Changing a minibinder at its interface with the nuclease YajD

The target is the putative HNH nuclease YajD from Bacillus: MENEQLIQLIKEDKLMKFYKSKEWRALRLKAIERAKHECEHCKQEGKVTTRDTLDKRGRKTKMDVNHIKPVKTHPHLALDLDNLEYLCVRCHNIADGKDKMISSSKPKFFSEERW

The starting design is a 70-residue minibinder: MDDEEDVDFFYGMLHIYPEPRSLFREAKRVTGDDDEIIDLYDEAIRVLKKNDWDPEVAMRVIRKFIKRYQ

Backbone model:
């Protein structure tokens, strides 16, 4: 999917077509392989979390491929492998809630906009 | 593989539509437990797949979830 097509989808509120595209589906698989099927934020904390890791209730962990810089504000990075990370939904939710947390050692550039 | 794409689609919908997004943030606040919010993912994805990822359906599912904690 070309950048101009993606920008038009954003303007038309049709970004869901991007997430259904063949280009996105292929790239998400590459991000998962690069991460060796492990949550990258858990790995930074010395933990191993995969889609087969069980939570406190015995449920398998849900994972997603997250855009570090959002597609809406950075459409030119939407298909950039270096802008993708494989996360469990717990880490994704923590990242989404970062603007409510006391800032400490994290890079400042990612706290500017949350969606 | 399809299950993980479904999570991507759910977050994609939340990026597009501010009303479902606001309700999802409220759901996170009222549960207070990241493990409880996983139940919302399961239910929302199951219902949305059958309803062409309609944001109105998403709002109904999330509102119903929030009511469990009131």
């Amino acid at each position: 999917m070309e950048n101009e097509q993606l920008i038009q989808l954003i303007k038309e509120d049709k970004l869901m077509k991007f997430y259904k595209s063949k280009e996105w589906r292929a790239l998400r698989l590459k991000a998962i392989e690069r991460a060796k099927h492990e949550c990258e934020h858990c790995k930074q904390e010395g933990k191993v979390t995969t889609r087969d890791t069980l939570d406190k209730r015995g449920r398998k962990t849900k994972m997603d491929v997250n855009h570090i810089k959002p597609v809406k504000t950075h459409p030119h990075l939407a298909l950039d492998l270096d802008n993708l990370e494989y996360l469990c939904v717990r880490c994704h939710n923590i990242a989404d809630g970062k603007d409510k947390m006391i800032s400490s050692s994290k890079p400042k550039f990612f706290s500017e906009e949350r969606w | 593989m399809d299950d993980e794409e479904d999570v991507d689609f759910f977050y994609g919908m939340l990026h597009i539509y501010p009303e479902p997004r606001s309700l999802f943030r409220e759901a996170k606040r009222v549960t207070g437990d990241d493990d409880e919010i996983i139940d919302l993912y399961d239910e929302a994805i199951r219902v949305l797949k059958k309803n062409d990822w309609d944001p109105e359906v998403a709002m109904r599912v999330i509102r119903k979830f929030i009511k469990r904690y009131q």

The binder's first helix lies across a target surface that includes Met16, Tyr19, Arg28 and Asp64. Its third helix faces a basic target loop bearing Lys56, Arg57, Arg59 and Lys62, and reaches target Val89 and Asn93. All structures and binding effects described here are computed predictions, and none has been measured. Each variant is made from, and compared with, the best design so far, called the template.

With p.Glu5Tyr/p.Asp8Gln, in the first helix, the modelled interface holds level. Salt bridges to target Arg25 and Arg28 disappear, but Tyr5 still rests against both arginines. Gln8 keeps the hydrogen bond to the backbone of target Val65 and meets target Tyr19 and Trp24. This packing, with one fewer negative charge beside target Asp64, may offset the lost bridges. The template stands.

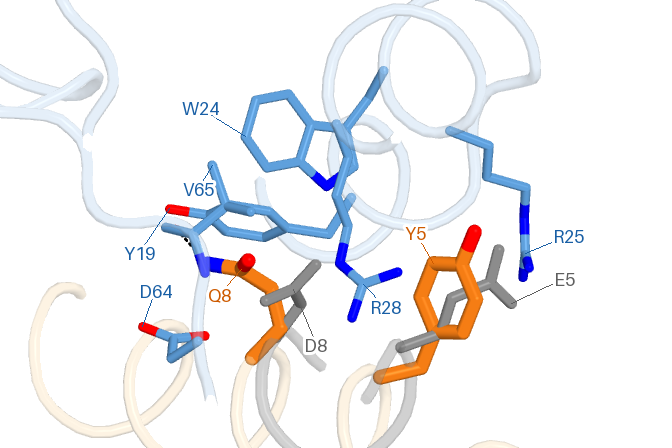
The changes p.Glu5Tyr/p.Asp8Gln, with old side chains in gray, new ones in orange, and target residues including Tyr19, Trp24, Arg25 and Arg28 in blue. Here and below, any dashes link polar atoms that lie close in one sampled model; the discussion ignores those that don't recur across predictions.

The change p.Asp3Tyr makes no appreciable difference and is not kept. Asp3, early in the first helix, has no stable partner, whereas the tyrosine lies against target Lys62. That lysine also gains binder Ile38 as a neighbour and loses binder Val7, so its packing may simply be redistributed.

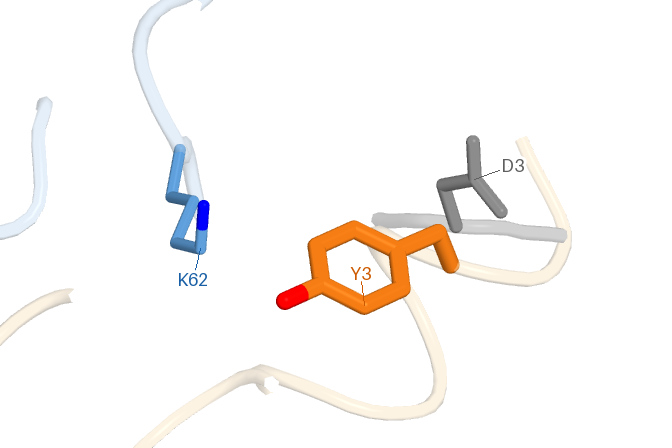
The change p.Asp3Tyr beside target Lys62.

In the second helix, p.Arg25Met leaves the modelled interface about as good as before. Arg25 leans on target Trp115, while methionine leans on target Lys100, apparently an even exchange. The template keeps its arginine.

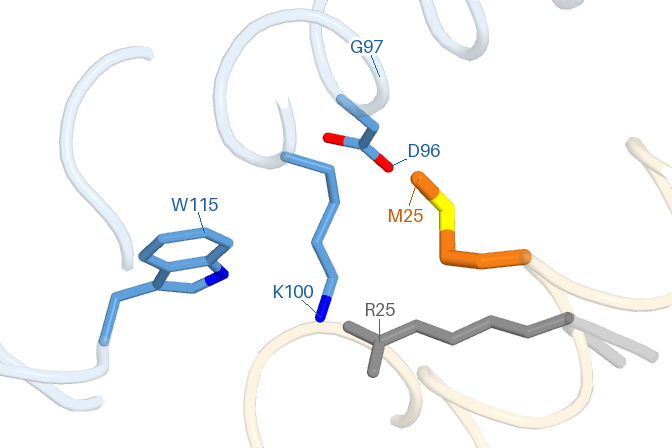
The change p.Arg25Met with target Asp96, Gly97, Lys100 and Trp115.

Under p.Glu5Lys/p.Met13Arg/p.Asp52Pro, the modelled interface deteriorates, and the variant is dropped. The binder can no longer be placed reliably, so only the old contacts offer clues. Glu5 pairs with target Arg25, where a lysine could be repelled. Met13 only grazes target Met16, and Asp52 has no lasting partner, but changes there may also contribute.

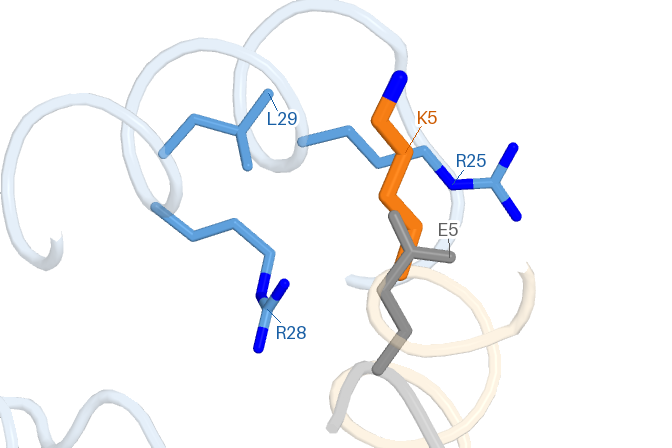
The change p.Glu5Lys, laid onto the template's pose, near target Arg25, Arg28 and Leu29.

The charge reversal p.Glu36Lys, in the third helix, has little net effect. Glu36 forms a salt bridge with target Arg57, and lysine finds no replacement, which suggests that this bridge is dispensable. Glu36 stays in the template.

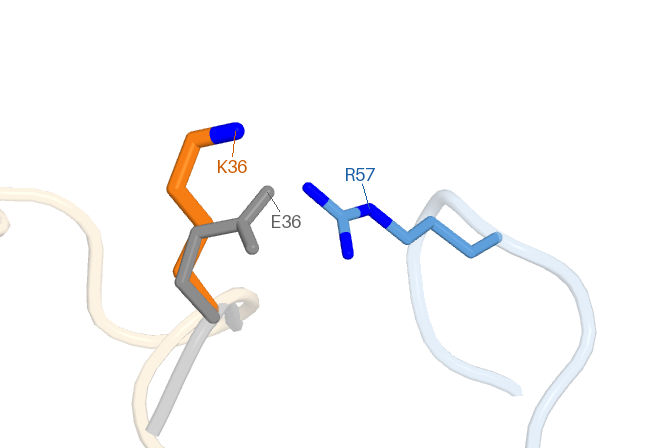
The change p.Glu36Lys beside target Arg57.

Next door, p.Asp35Trp yields a modelled interface on a par with the template's and is set aside. Asp35 is attracted to target Lys56 but sits near the like charge of target Asp55. Tryptophan lies against both and retains the backbone hydrogen bond to target Arg59, so the lost attraction and lost repulsion may cancel.

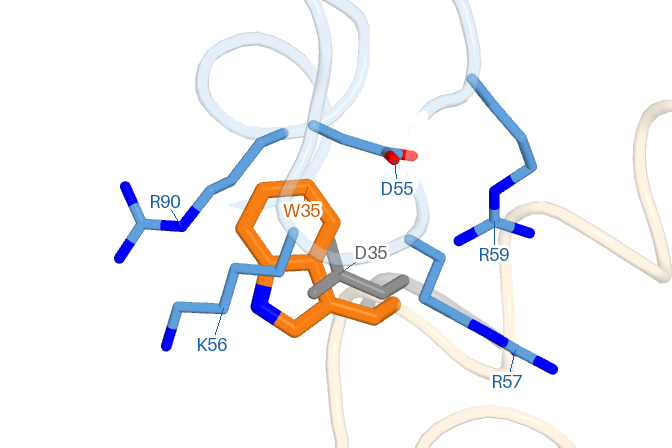
The change p.Asp35Trp with target Asp55, Lys56, Arg57 and Arg59.

With p.Lys28Gln, in the second helix, the modelled interface improves, and this variant becomes the template. Lysine brushes target Asn93 and Asp96, and glutamine brushes only the former, which explains little. The benefit may be indirect: binder Glu4 gains a salt bridge to target Arg51, and binder Tyr11 settles against target Val89 and hydrogen-bonds to its backbone.

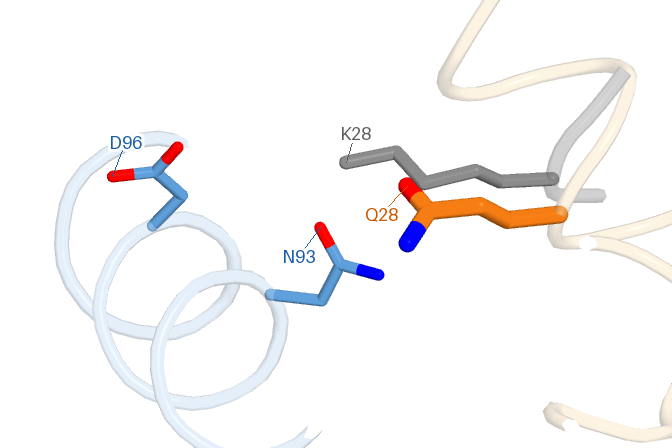
The change p.Lys28Gln near target Asn93 and Asp96.

The loop change p.Trp53Gln makes the modelled interface deteriorate sharply. Trp53 rests on target Met16, and with glutamine no dependable binding arrangement emerges. A broad aromatic ring suits methionine's flexible, nonpolar side chain, and a smaller polar amide probably cannot replace it. Trp53 is retained.

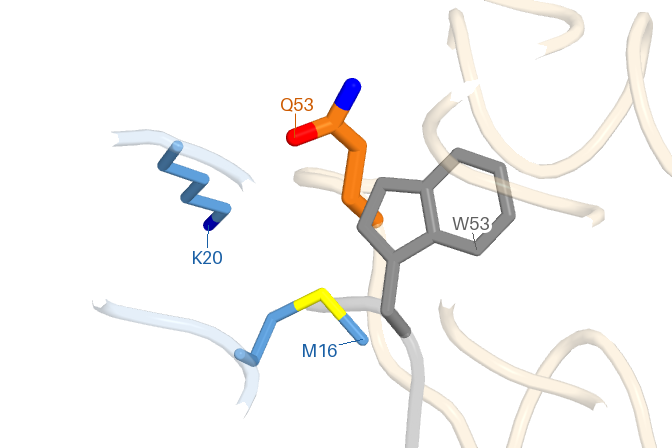
The change p.Trp53Gln with target Met16 and Lys20.

When p.Asp3Tyr is tried on the template carrying Gln28, the modelled interface improves, and the change is kept. Tyr3 again replaces Val7 against target Lys62. This time binder Asp8 gains a hydrogen bond to target Trp24, binder Tyr11 meets target Asn93, and binder Tyr17 trades packing against target Asp13 for a hydrogen bond to the backbone of target Ile10. The value of a change can evidently depend on its background.

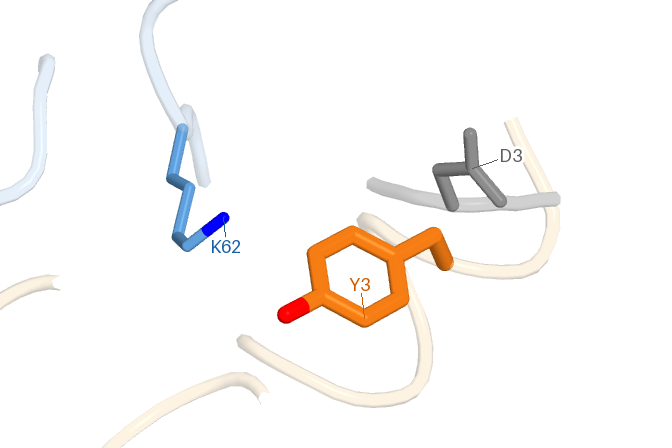
The change p.Asp3Tyr next to target Lys62.

The modelled interface deteriorates severely with p.Glu5Arg/p.Asp35His, which is discarded. The binder's placement becomes uncertain. Both changes remove acids that face basic groups, Glu5 by target Arg25 and Arg28 and Asp35 by target Lys56 and Arg57. Poorer charge matching is plausible, though neither change is isolated.

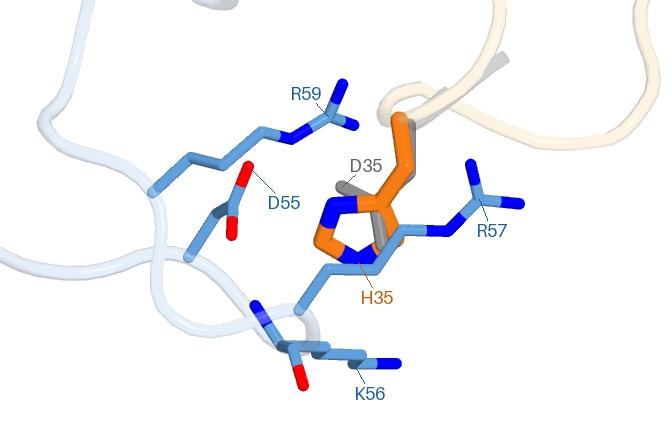
The change p.Asp35His with target Asp55, Lys56, Arg57 and Arg59.

In the loop before the third helix, p.Asp34Glu improves the modelled interface and joins the template. Aspartate hardly reaches target Arg90, whereas glutamate forms a salt bridge with it. One extra methylene group probably brings the same charge within range.

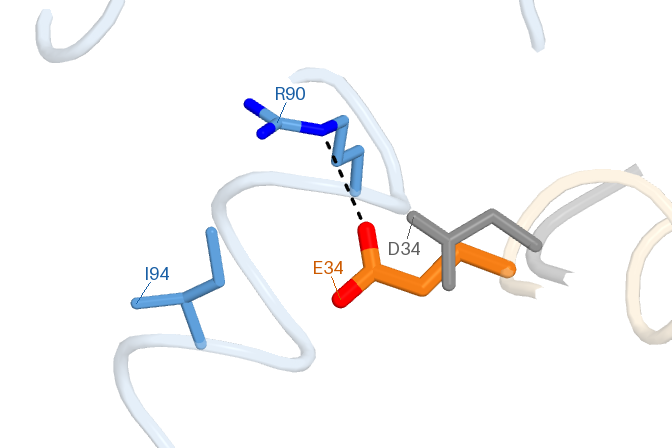
The change p.Asp34Glu near target Arg90 and Ile94.

Near the amino terminus, p.Asp2Ser causes the modelled interface to deteriorate, so the template is unaltered. Aspartate skims target Lys20 and serine skims target Arg28, neither an obvious explanation. A local shift may matter, since binder Met1 moves against target Met16 and Lys20 while binder Glu5 loses its packing with target Arg25.

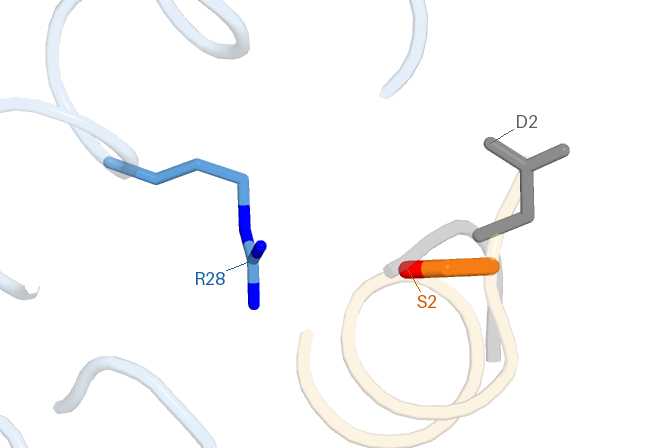
The change p.Asp2Ser beside target Arg28.

The combination p.Gln28Lys/p.Tyr41Ile/p.Asp42Glu brings a large deterioration and is not adopted. In the third helix, Tyr41 fits against target Lys62 and Val89 and hydrogen-bonds to target Asn93. Isoleucine, shorter and without a hydroxyl, makes only glancing contact. Glu42 preserves the salt bridge to target Lys62, and Lys28 bonds to the backbone of target Asn93. Losing Tyr41 is a likely cause, but the variant also reverses the favorable change at position 28.

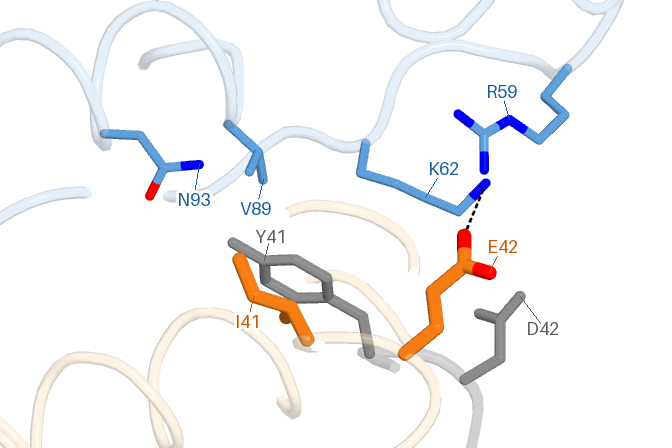
The changes p.Tyr41Ile/p.Asp42Glu with target Arg59, Lys62, Val89 and Asn93.

With p.Glu5Asn/p.Arg21Tyr/p.Glu34Lys, the modelled interface deteriorates greatly, and the template stands. No trustworthy pose is found. Arg21 has no regular partner to lose, but Glu5 bridges to target Lys20 and Arg25, and Glu34 to target Arg90. Removing both acids and setting a lysine near that arginine may together undermine the fit.

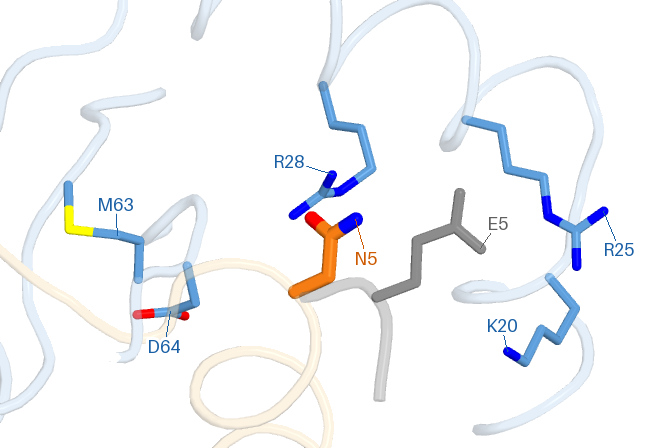
The change p.Glu5Asn, laid onto the template's pose, near target Lys20, Arg25 and Arg28.

The modelled interface improves with p.Met1Gln/p.Phe9Leu, and both changes are carried forward. Met1 makes faint contacts around target Leu29 and Ile32, which glutamine gives up. Leu9 occupies the same patch as phenylalanine, formed by target Leu15, Met16 and Tyr19. A smaller hydrophobic group may fit there more easily, although the credit cannot be divided between the changes.

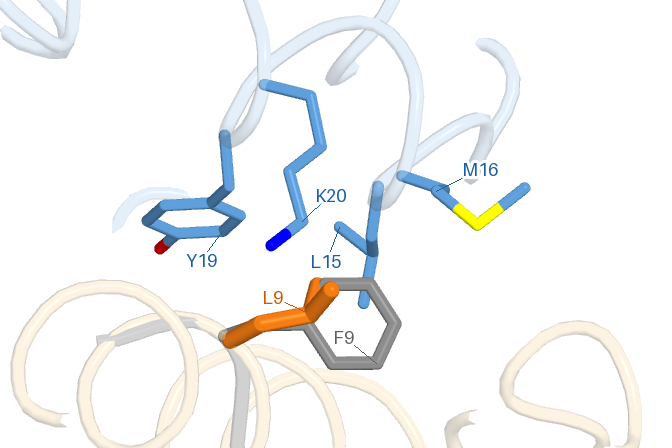
The change p.Phe9Leu with target Leu15, Met16, Tyr19 and Lys20.

For p.Asp2Ser/p.Gln28Leu/p.Asp35Pro, the modelled interface improves, and all three enter the template. Leu28 rests against target Asn93, which glutamine only grazes. Pro35 gives up salt bridges to target Lys56 and Arg59, but keeps its packing and backbone hydrogen bond and removes the charge beside target Asp55. Proline also often suits the start of a helix. Ser2 forfeits a bridge that Asp2 by now makes to target Arg28. Since serine alone is unfavorable in an earlier template, the other changes may be compensating for it.

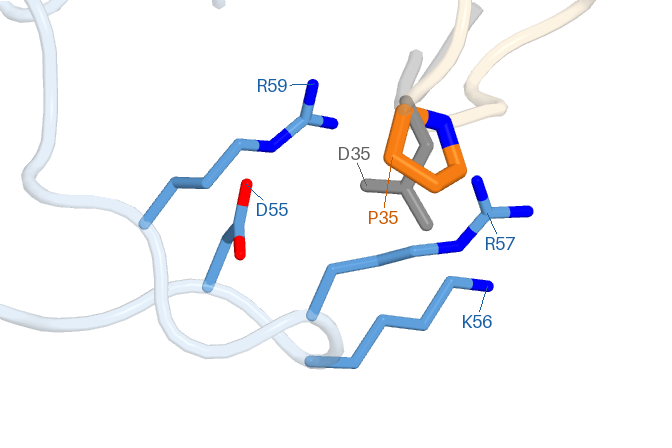
The change p.Asp35Pro with target Asp55, Lys56, Arg57 and Arg59.

This variant is the best overall, with a modelled interface far better than the starting one and a confidently predicted pose. It carries p.Met1Gln/p.Asp2Ser/p.Asp3Tyr/p.Phe9Leu/p.Lys28Leu/p.Asp34Glu/p.Asp35Pro.

Its sequence is: QSYEEDVDLFYGMLHIYPEPRSLFREALRVTGDEPEIIDLYDEAIRVLKKNDWDPEVAMRVIRKFIKRYQ

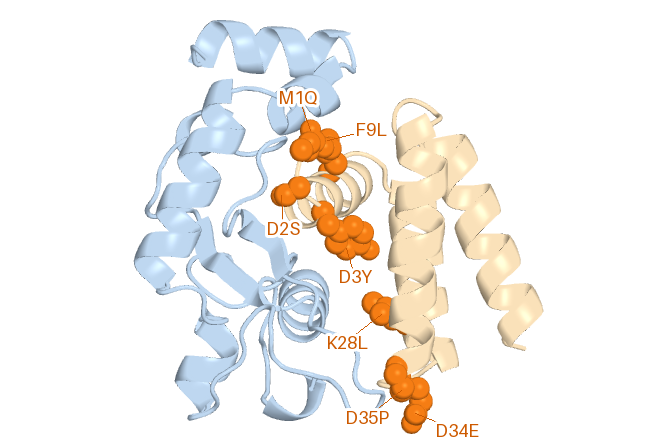
The whole final complex, with the target in pale blue, the binder in pale orange, and side chains that differ from the start as orange spheres.

Against this target, the predictions favor hydrophobic cover for target Met16 and Tyr19, supplied by binder Trp53 and Leu9. They favor tyrosines that both pack and hydrogen-bond, with Tyr11 and Tyr41 at target Val89 and Asn93 and, in a suitable background, Tyr3 at target Lys62. Binder position 28 does best uncharged, and position 35 accepts tryptophan or proline, both of which preserve its backbone bond to target Arg59.

The predictions also favor acids facing the target's basic residues: Glu4, Glu5 and Asp8 around target Arg28, Asp39 and Asp42 at target Arg59 and Lys62, and a loop acid at target Arg90. Glutamate is preferred at binder position 34, although Asp33 makes that bridge in the final model. Not every acid is needed, as binder position 36 shows. The clearest thing to avoid is exchanging Trp53 for a smaller polar residue. On the weaker evidence of combined changes, it is also best to avoid shortening Tyr41 or placing positive charge at binder positions 5 and 34.